# Tuning a minibinder against a Pif1-like 2B domain protein

The target is a eukaryotic DNA helicase Pif1-like 2B domain-containing protein, possibly just one domain of it. Its binding site consists mostly of strands and loops, where aromatic and aliphatic side chains mix with charged ones.

Target sequence: MPRRSRMYWSADRARDGSARDQSTLTDHPPEYLHSINIPSLPPSELALKVGAPIMLIWNLRQEGGLCNGTRLIITGLYDWNITARIIAGDYKAAEYTIPRVPLETTEGQLSFTLRRVQFPIRLCFAMTINKS

Starting binder, 85 residues long: MTIEEEKAVLEKRLEEVIDELLERLAKSHGPEPAYEIAFILVNQADYKNIITSKGGKPIPPRAIELAIEMLAIFKRQNELEEMQQ

Modelled complex:
Amino acid sequence: MPRRSRMYWSADRARDGSARDQSTLTDHPPEYLHSINIPSLPPSELALKVGAPIMLIWNLRQEGGLCNGTRLIITGLYDWNITARIIAGDYKAAEYTIPRVPLETTEGQLSFTLRRVQFPIRLCFAMTINKS
Amino acid sequence: MTIEEEKAVLEKRLEEVIDELLERLAKSHGPEPAYEIAFILVNQADYKNIITSKGGKPIPPRAIELAIEMLAIFKRQNELEEMQQ
């Protein structure tokens, strides 16, 4: 049975488009990468609960928004995916599977590219106050 | 194969599937649309109602195959988790 509450940490890697790709990880310890908070990426730590309202993030180069898009309610928590149901309309029979996916920072956000593997979601209530 | 060994194999294969899926979709539709299309494909795989084009461009058949495999991996991972509880 999936748990009703889980903590999810991202898998982060640094990628340098220069000729020094082999040395990129040694220049950026994993603890440092996990500490990076950029509005266009989900946080490295996601504390999720069954029943929590979430919104899918499709463009992480952020227009900096509130939860205005399609909202879902988490129905299941697994190691590499979560399941959720759309809040609006008659979609009771439709459960959606949301995977962890690689998400990358854009040019100019950091001196390197952060590749974060994490659920592309936001918690609607936890993310609405002056933080987008 | 033990449950732990199978989980490790599935995790590595899932990583490979997602990377190839997103790479192929990024080539055909661009890097941002690739995420949305991958989500659509994975969630349509179980219903046999999978789109074959988006935004006026064909979706690579290999991407469809990868999405089907991705969903199958998720189902097996979830089964293995439930067997351990």

None of these binders has been made or tested, so all structures and binding outcomes are predictions. Each round applies one or two swaps to the parent sequence, the best binder so far, and only a superior variant replaces it.

## E to G at position 11, E to R at position 36

What happens with glycine in helix 1 and arginine in helix 2? The variant ties with the parent sequence by the score. Binder position 11 nearly loses touch with target W80, while R36 rests against target W58, which E36 only grazed. Loss and gain may cancel.

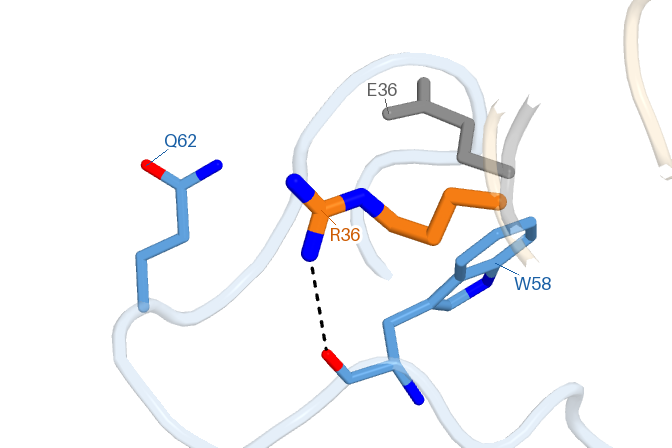
E to R at position 36, with the old side chain gray, the new one orange, and target W58 and Q62 blue. Here and below, any dashes link polar atoms that lie close in one sampled model; the description keeps to bonds found in a majority of the models.

## E to T at position 32, N to V at position 78

How do two beta-branched residues fare? They are inferior by the score, and no reliable pose emerges. Binder E32 had no lasting contact, whereas N78, in helix 3, touched target Y78 and hydrogen-bonded to target N81. Valine cannot make that bond, a plausible but unisolated cause.

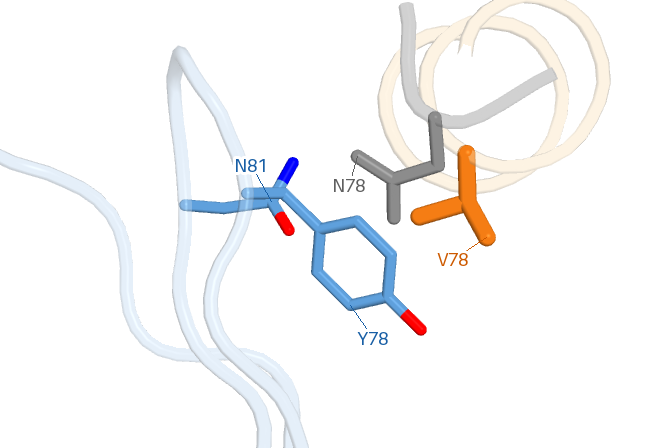
N to V at position 78, beside target Y78 and N81.

## N to D at position 43

What if an amide in helix 2 becomes an acid? The result is far inferior by the score and cannot be placed with confidence. Binder N43 lay against target Y96 and hydrogen-bonded to the backbone of target T97. Aspartate has a similar shape, so its charge or missing hydrogen-bond donor probably matters.

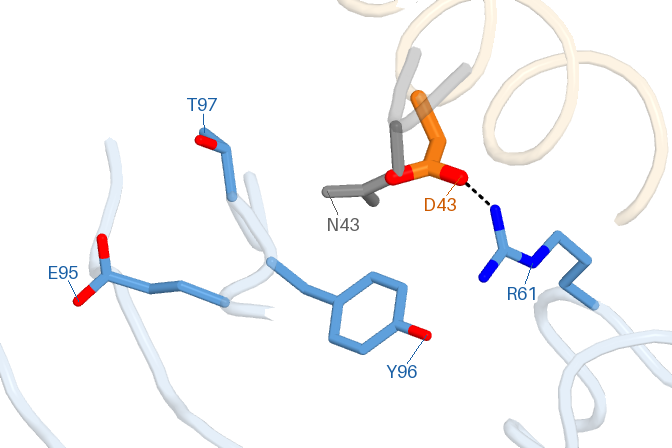
N to D at position 43, with target R61, E95, Y96 and T97.

## E to P at position 11, E to Q at position 81

Does replacing these two glutamates matter? By the score, hardly at all. Binder P11 still meets target W80. In helix 3, Q81 gives up a salt bridge to target R6 but also removes a negative charge beside target D79, perhaps an even trade. Binder K7 loses its bridge to that aspartate.

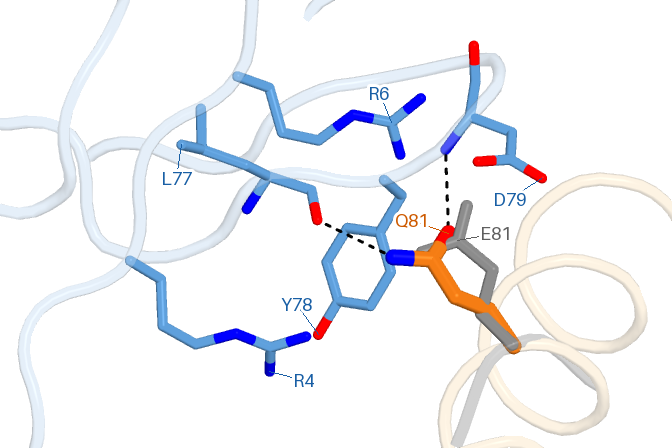
E to Q at position 81, with target R4, R6, L77, Y78 and D79.

## K to M at position 7, L to D at position 14

What if helix 1 loses a base and gains an acid? The score stays about level. Binder position 7 exchanges its salt bridge with target D79 for contact with target W80, which position 14 no longer reaches. A new bridge from binder E32 to target R61 may compensate.

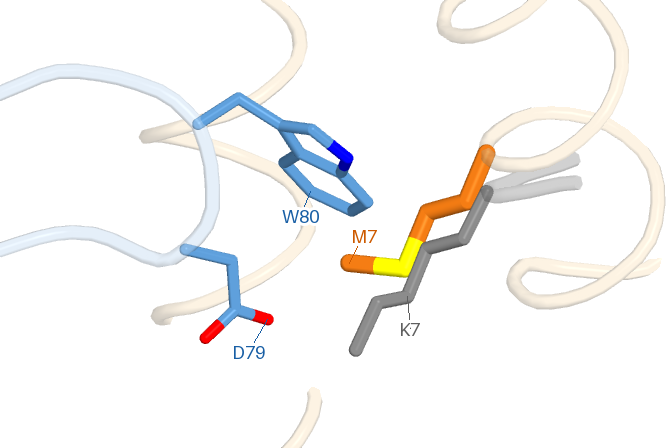
K to M at position 7, near target D79 and W80.

## Y to H at position 35, E to A at position 81

What comes of shrinking two interface residues? The variant is neither superior nor inferior by the score. Binder H35 keeps target W58 and L103 but lets go of V101 and P102, so a smaller ring may suffice. Binder A81 only brushes target D79, suggesting that the glutamate's contacts are dispensable.

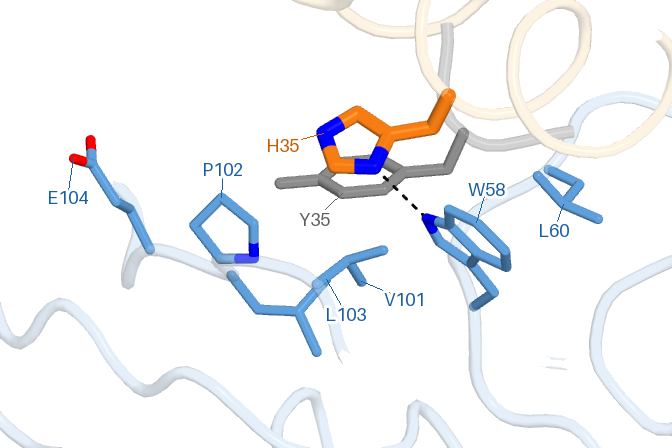
Y to H at position 35, among target W58, L60 and V101 through E104.

## F to M at position 39, M to K at position 70

How does the binder take methionine in helix 2 and lysine in helix 3? It comes out far inferior by the score, with no trustworthy pose. Binder F39 sat against target L56 and W58, and binder M70 against target P99. Removing the ring or adding the charge could each spoil this nonpolar packing.

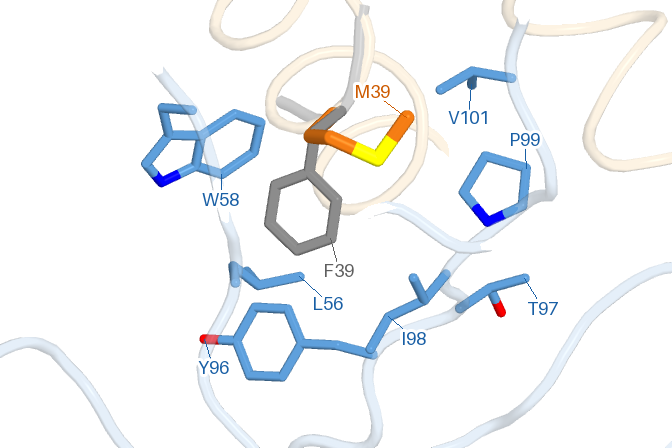
F to M at position 39, overlaid on the earlier pose near target L56, W58 and Y96.

## I to E at position 18, E to Q at position 81

What if helix 1 gains an acid as helix 3 loses one? The score is essentially unchanged. Binder position 18 leaves target P102, while Q81 keeps target Y78 and the D79 backbone. Binder K7 and D19 also lose their salt bridges, which suggests that helix 1 has contacts to spare.

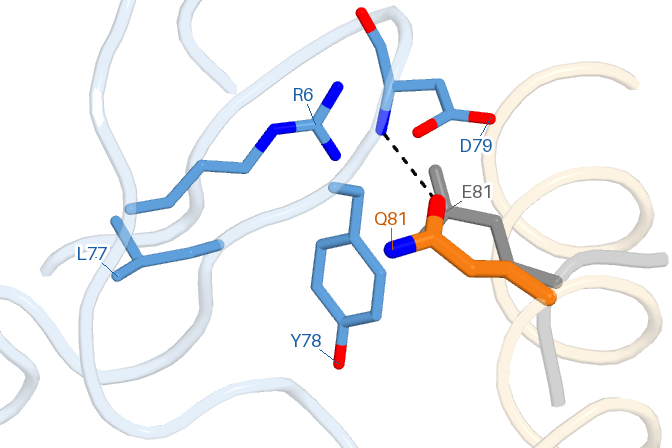
E to Q at position 81, beside target R6, L77, Y78 and D79.

## N to Y at position 43

Does an aromatic ring suit this helix 2 position? The swap is far inferior by the score, and its pose is uncertain. Tyrosine presumably cannot reproduce asparagine's hydrogen bond to the target T97 backbone. Together with the aspartate result, this points to a need for a compact, neutral amide.

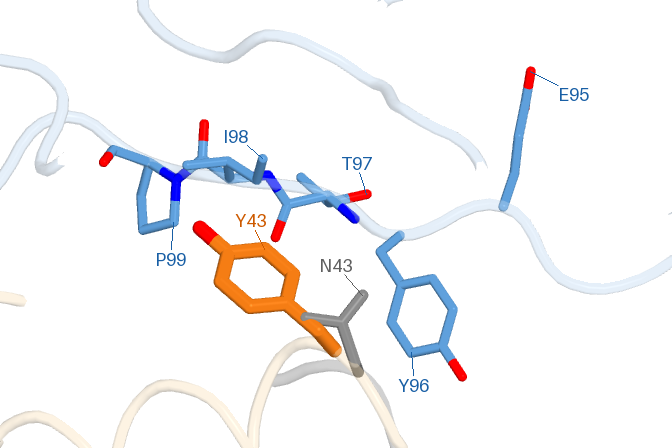
N to Y at position 43, overlaid on the earlier pose by target E95 through P99.

## Y to I at position 47

What does isoleucine do in a binder loop? It leaves the score about where it was. Neither side chain holds a steady contact with the target, the likely reason, and the starting design remains the parent sequence.

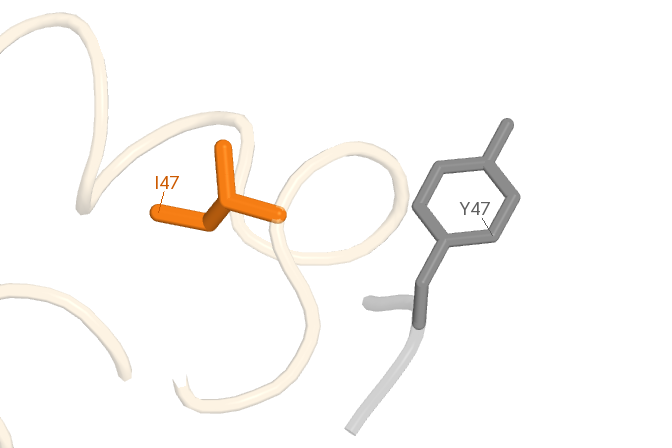
Y to I at position 47, with the old binder overlaid on the new pose and no target residue close enough to draw.

## E to K at position 11, Q to L at position 85

What follows from a charge reversal in helix 1 and a leucine at the tail? The pair is superior by the score, and both swaps carry forward. Binder K11 lies on target W80 as glutamate did, while position 85 loses its hydrogen bond and most of its contact with target M1. Lysine can pair favorably with an aromatic ring, but the contacts do not explain the gain.

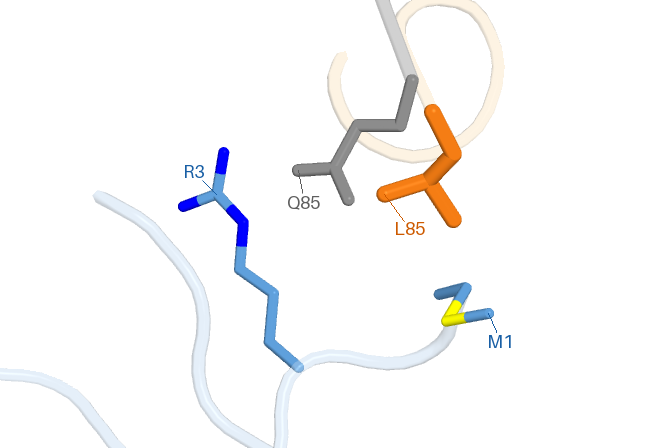
Q to L at position 85, near target M1 and R3.

## I to Y at position 18, Y to V at position 35

Can a tyrosine move from helix 2 to helix 1? This variant is far inferior by the score and lacks a dependable pose. In the parent sequence, I18 touches target V101, and Y35 spans target W58, V101 and L103. Valine lacks the ring that histidine preserved, though crowding by binder Y18 is also possible.

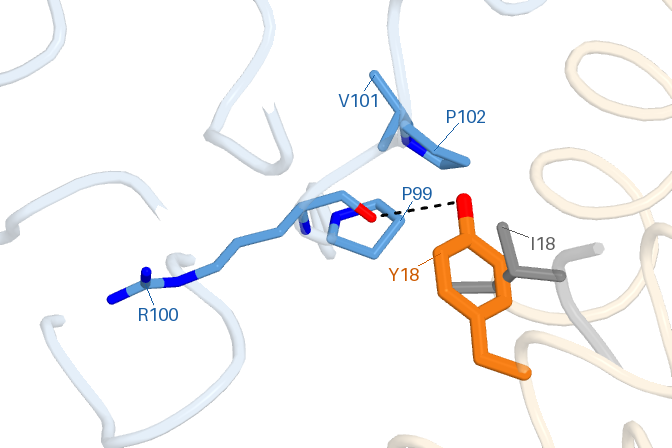
I to Y at position 18, alongside target P99 through P102.

## M to R at position 70, L to Q at position 85

What about arginine in helix 3, with glutamine back at the tail? By the score it is far inferior, and its placement is unresolved. Glutamine was acceptable in the starting design, so suspicion falls on arginine, which, like lysine earlier, puts a charge where methionine met target P99.

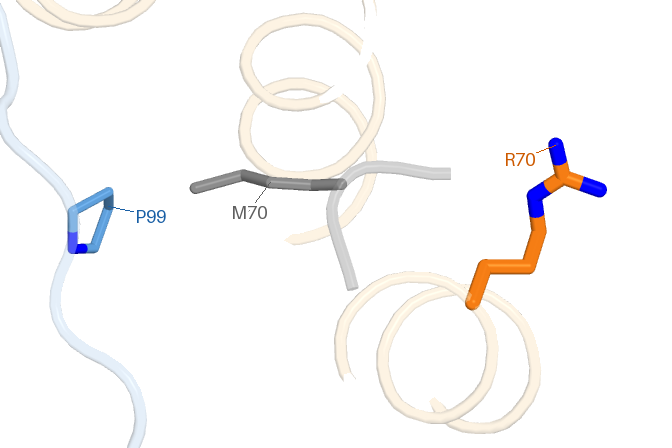
M to R at position 70, overlaid on the earlier pose beside target P99.

## E to P at position 81

How does proline serve late in helix 3? It proves far inferior by the score, yielding no convincing pose. Variants with glutamine or alanine here held level, so the lost salt bridge to target R6 is an unlikely cause. More probably, proline distorts the helix facing target Y78 and D79.

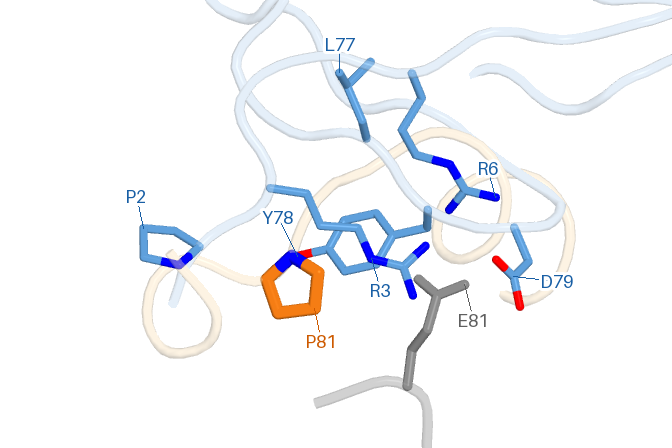
E to P at position 81, overlaid on the earlier pose near target R3, R6, Y78 and D79.

## F to Y at position 39, E to Q at position 81

What do an added hydroxyl and a neutralized acid bring? The design is far inferior by the score, with no settled pose. Binder Q81 was tolerated in earlier pairings, which implicates Y39 without isolating it. Its hydroxyl may fit poorly among target L56, W58 and Y96, where phenylalanine sits.

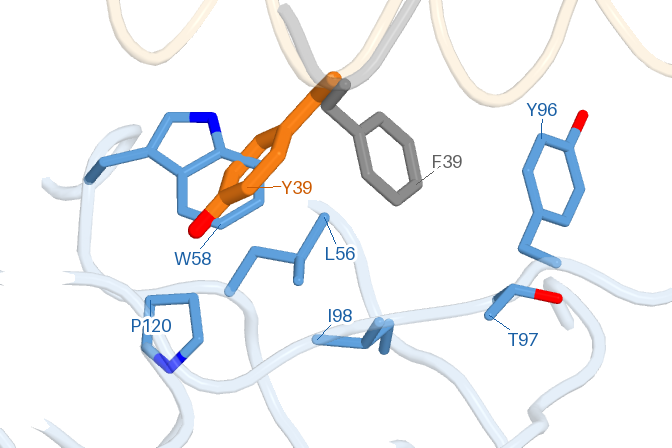
F to Y at position 39, overlaid on the earlier pose among target L56, W58, Y96 and I98.

## Q to Y at position 77, L to W at position 85

How do two aromatics near the binder's end compare? They are inferior by the score. Binder Y77 keeps target W80 and adds a hydrogen bond to target D79, while W85 only grazes target M1. Binder E82 loses its hydrogen bond to target Y78, but the contacts give no clear explanation.

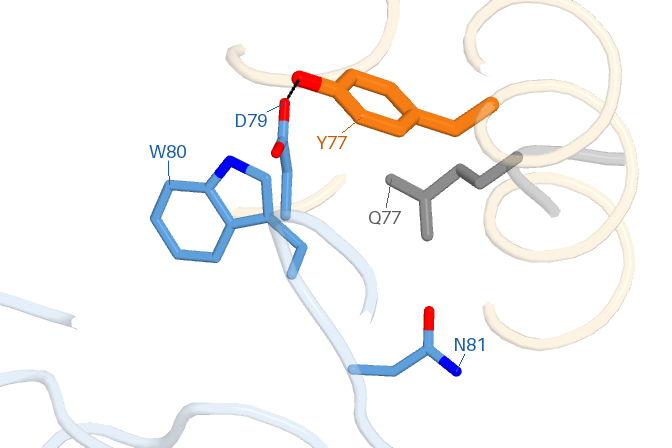
Q to Y at position 77, with target D79, W80 and N81.

## K to Y at position 54, F to L at position 74

What if a loop gains a ring and helix 3 gives one up? The result is superior by the score and becomes the parent sequence. Binder Y54 reaches target E63, where lysine had no stable partner. Binder L74 keeps target N81 and trades T97 and P99 for W80, while binder E36 and F39 gain target L60. The helices may settle more snugly, though neither swap can be credited alone.

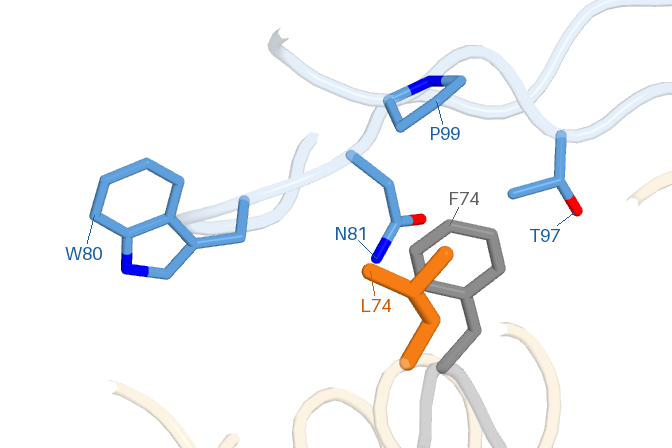
F to L at position 74, with target W80, N81, T97 and P99.

## Q to M at position 77

Does methionine in place of this helix 3 amide change anything? It is superior by the score and is kept. Both side chains lie against target W80, so the gain probably reflects chemistry: a flexible, nonpolar thioether suits an indole ring.

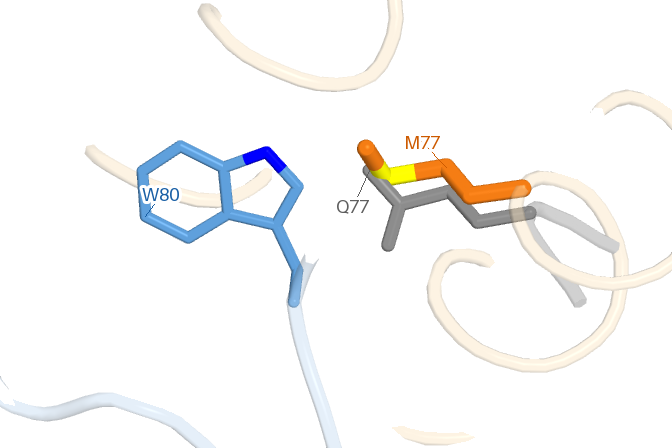
Q to M at position 77, beside target W80.

## L to K at position 71

What does lysine do at this point in helix 3? The score is about even, so the parent sequence stays. Both residues merely skim target T97, which may be why a charge is tolerated here.

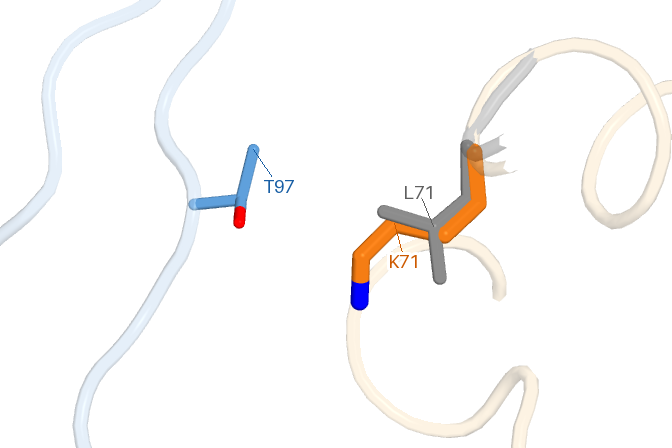
L to K at position 71, near target T97.

## The resulting design and what the target wants

The best design is far superior to the start by the score, and its predicted interface is confident. It carries E to K at position 11, K to Y at position 54, F to L at position 74, Q to M at position 77 and Q to L at position 85.

Final sequence: MTIEEEKAVLKKRLEEVIDELLERLAKSHGPEPAYEIAFILVNQADYKNIITSYGGKPIPPRAIELAIEMLAILKRMNELEEMQL

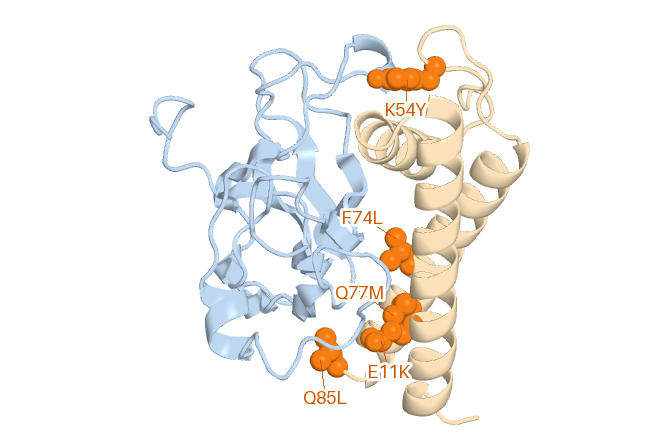
The whole final complex, with the target pale blue, the binder pale orange and side chains that differ from the start as orange spheres.

The predictions favor an interface anchored by binder helix 2: phenylalanine at 39 in the hydrophobic patch around target L56, W58 and Y96, asparagine at 43 bonding to the target T97 backbone, and a ring at 35 against target W58 and L103. In helix 3, they favor methionine at 70 on target P99, leucine at 74 and methionine at 77 on target W80, and asparagine at 78 bonding to target N81. Of these, only positions 43 and 77 were varied alone, so the other preferences are less certain.

Helix 1 appears more forgiving, as does binder position 81 unless it holds proline. The predictions also argue against aspartate or tyrosine at 43 and, from paired swaps, against a positive charge at 70 and methionine or tyrosine at 39.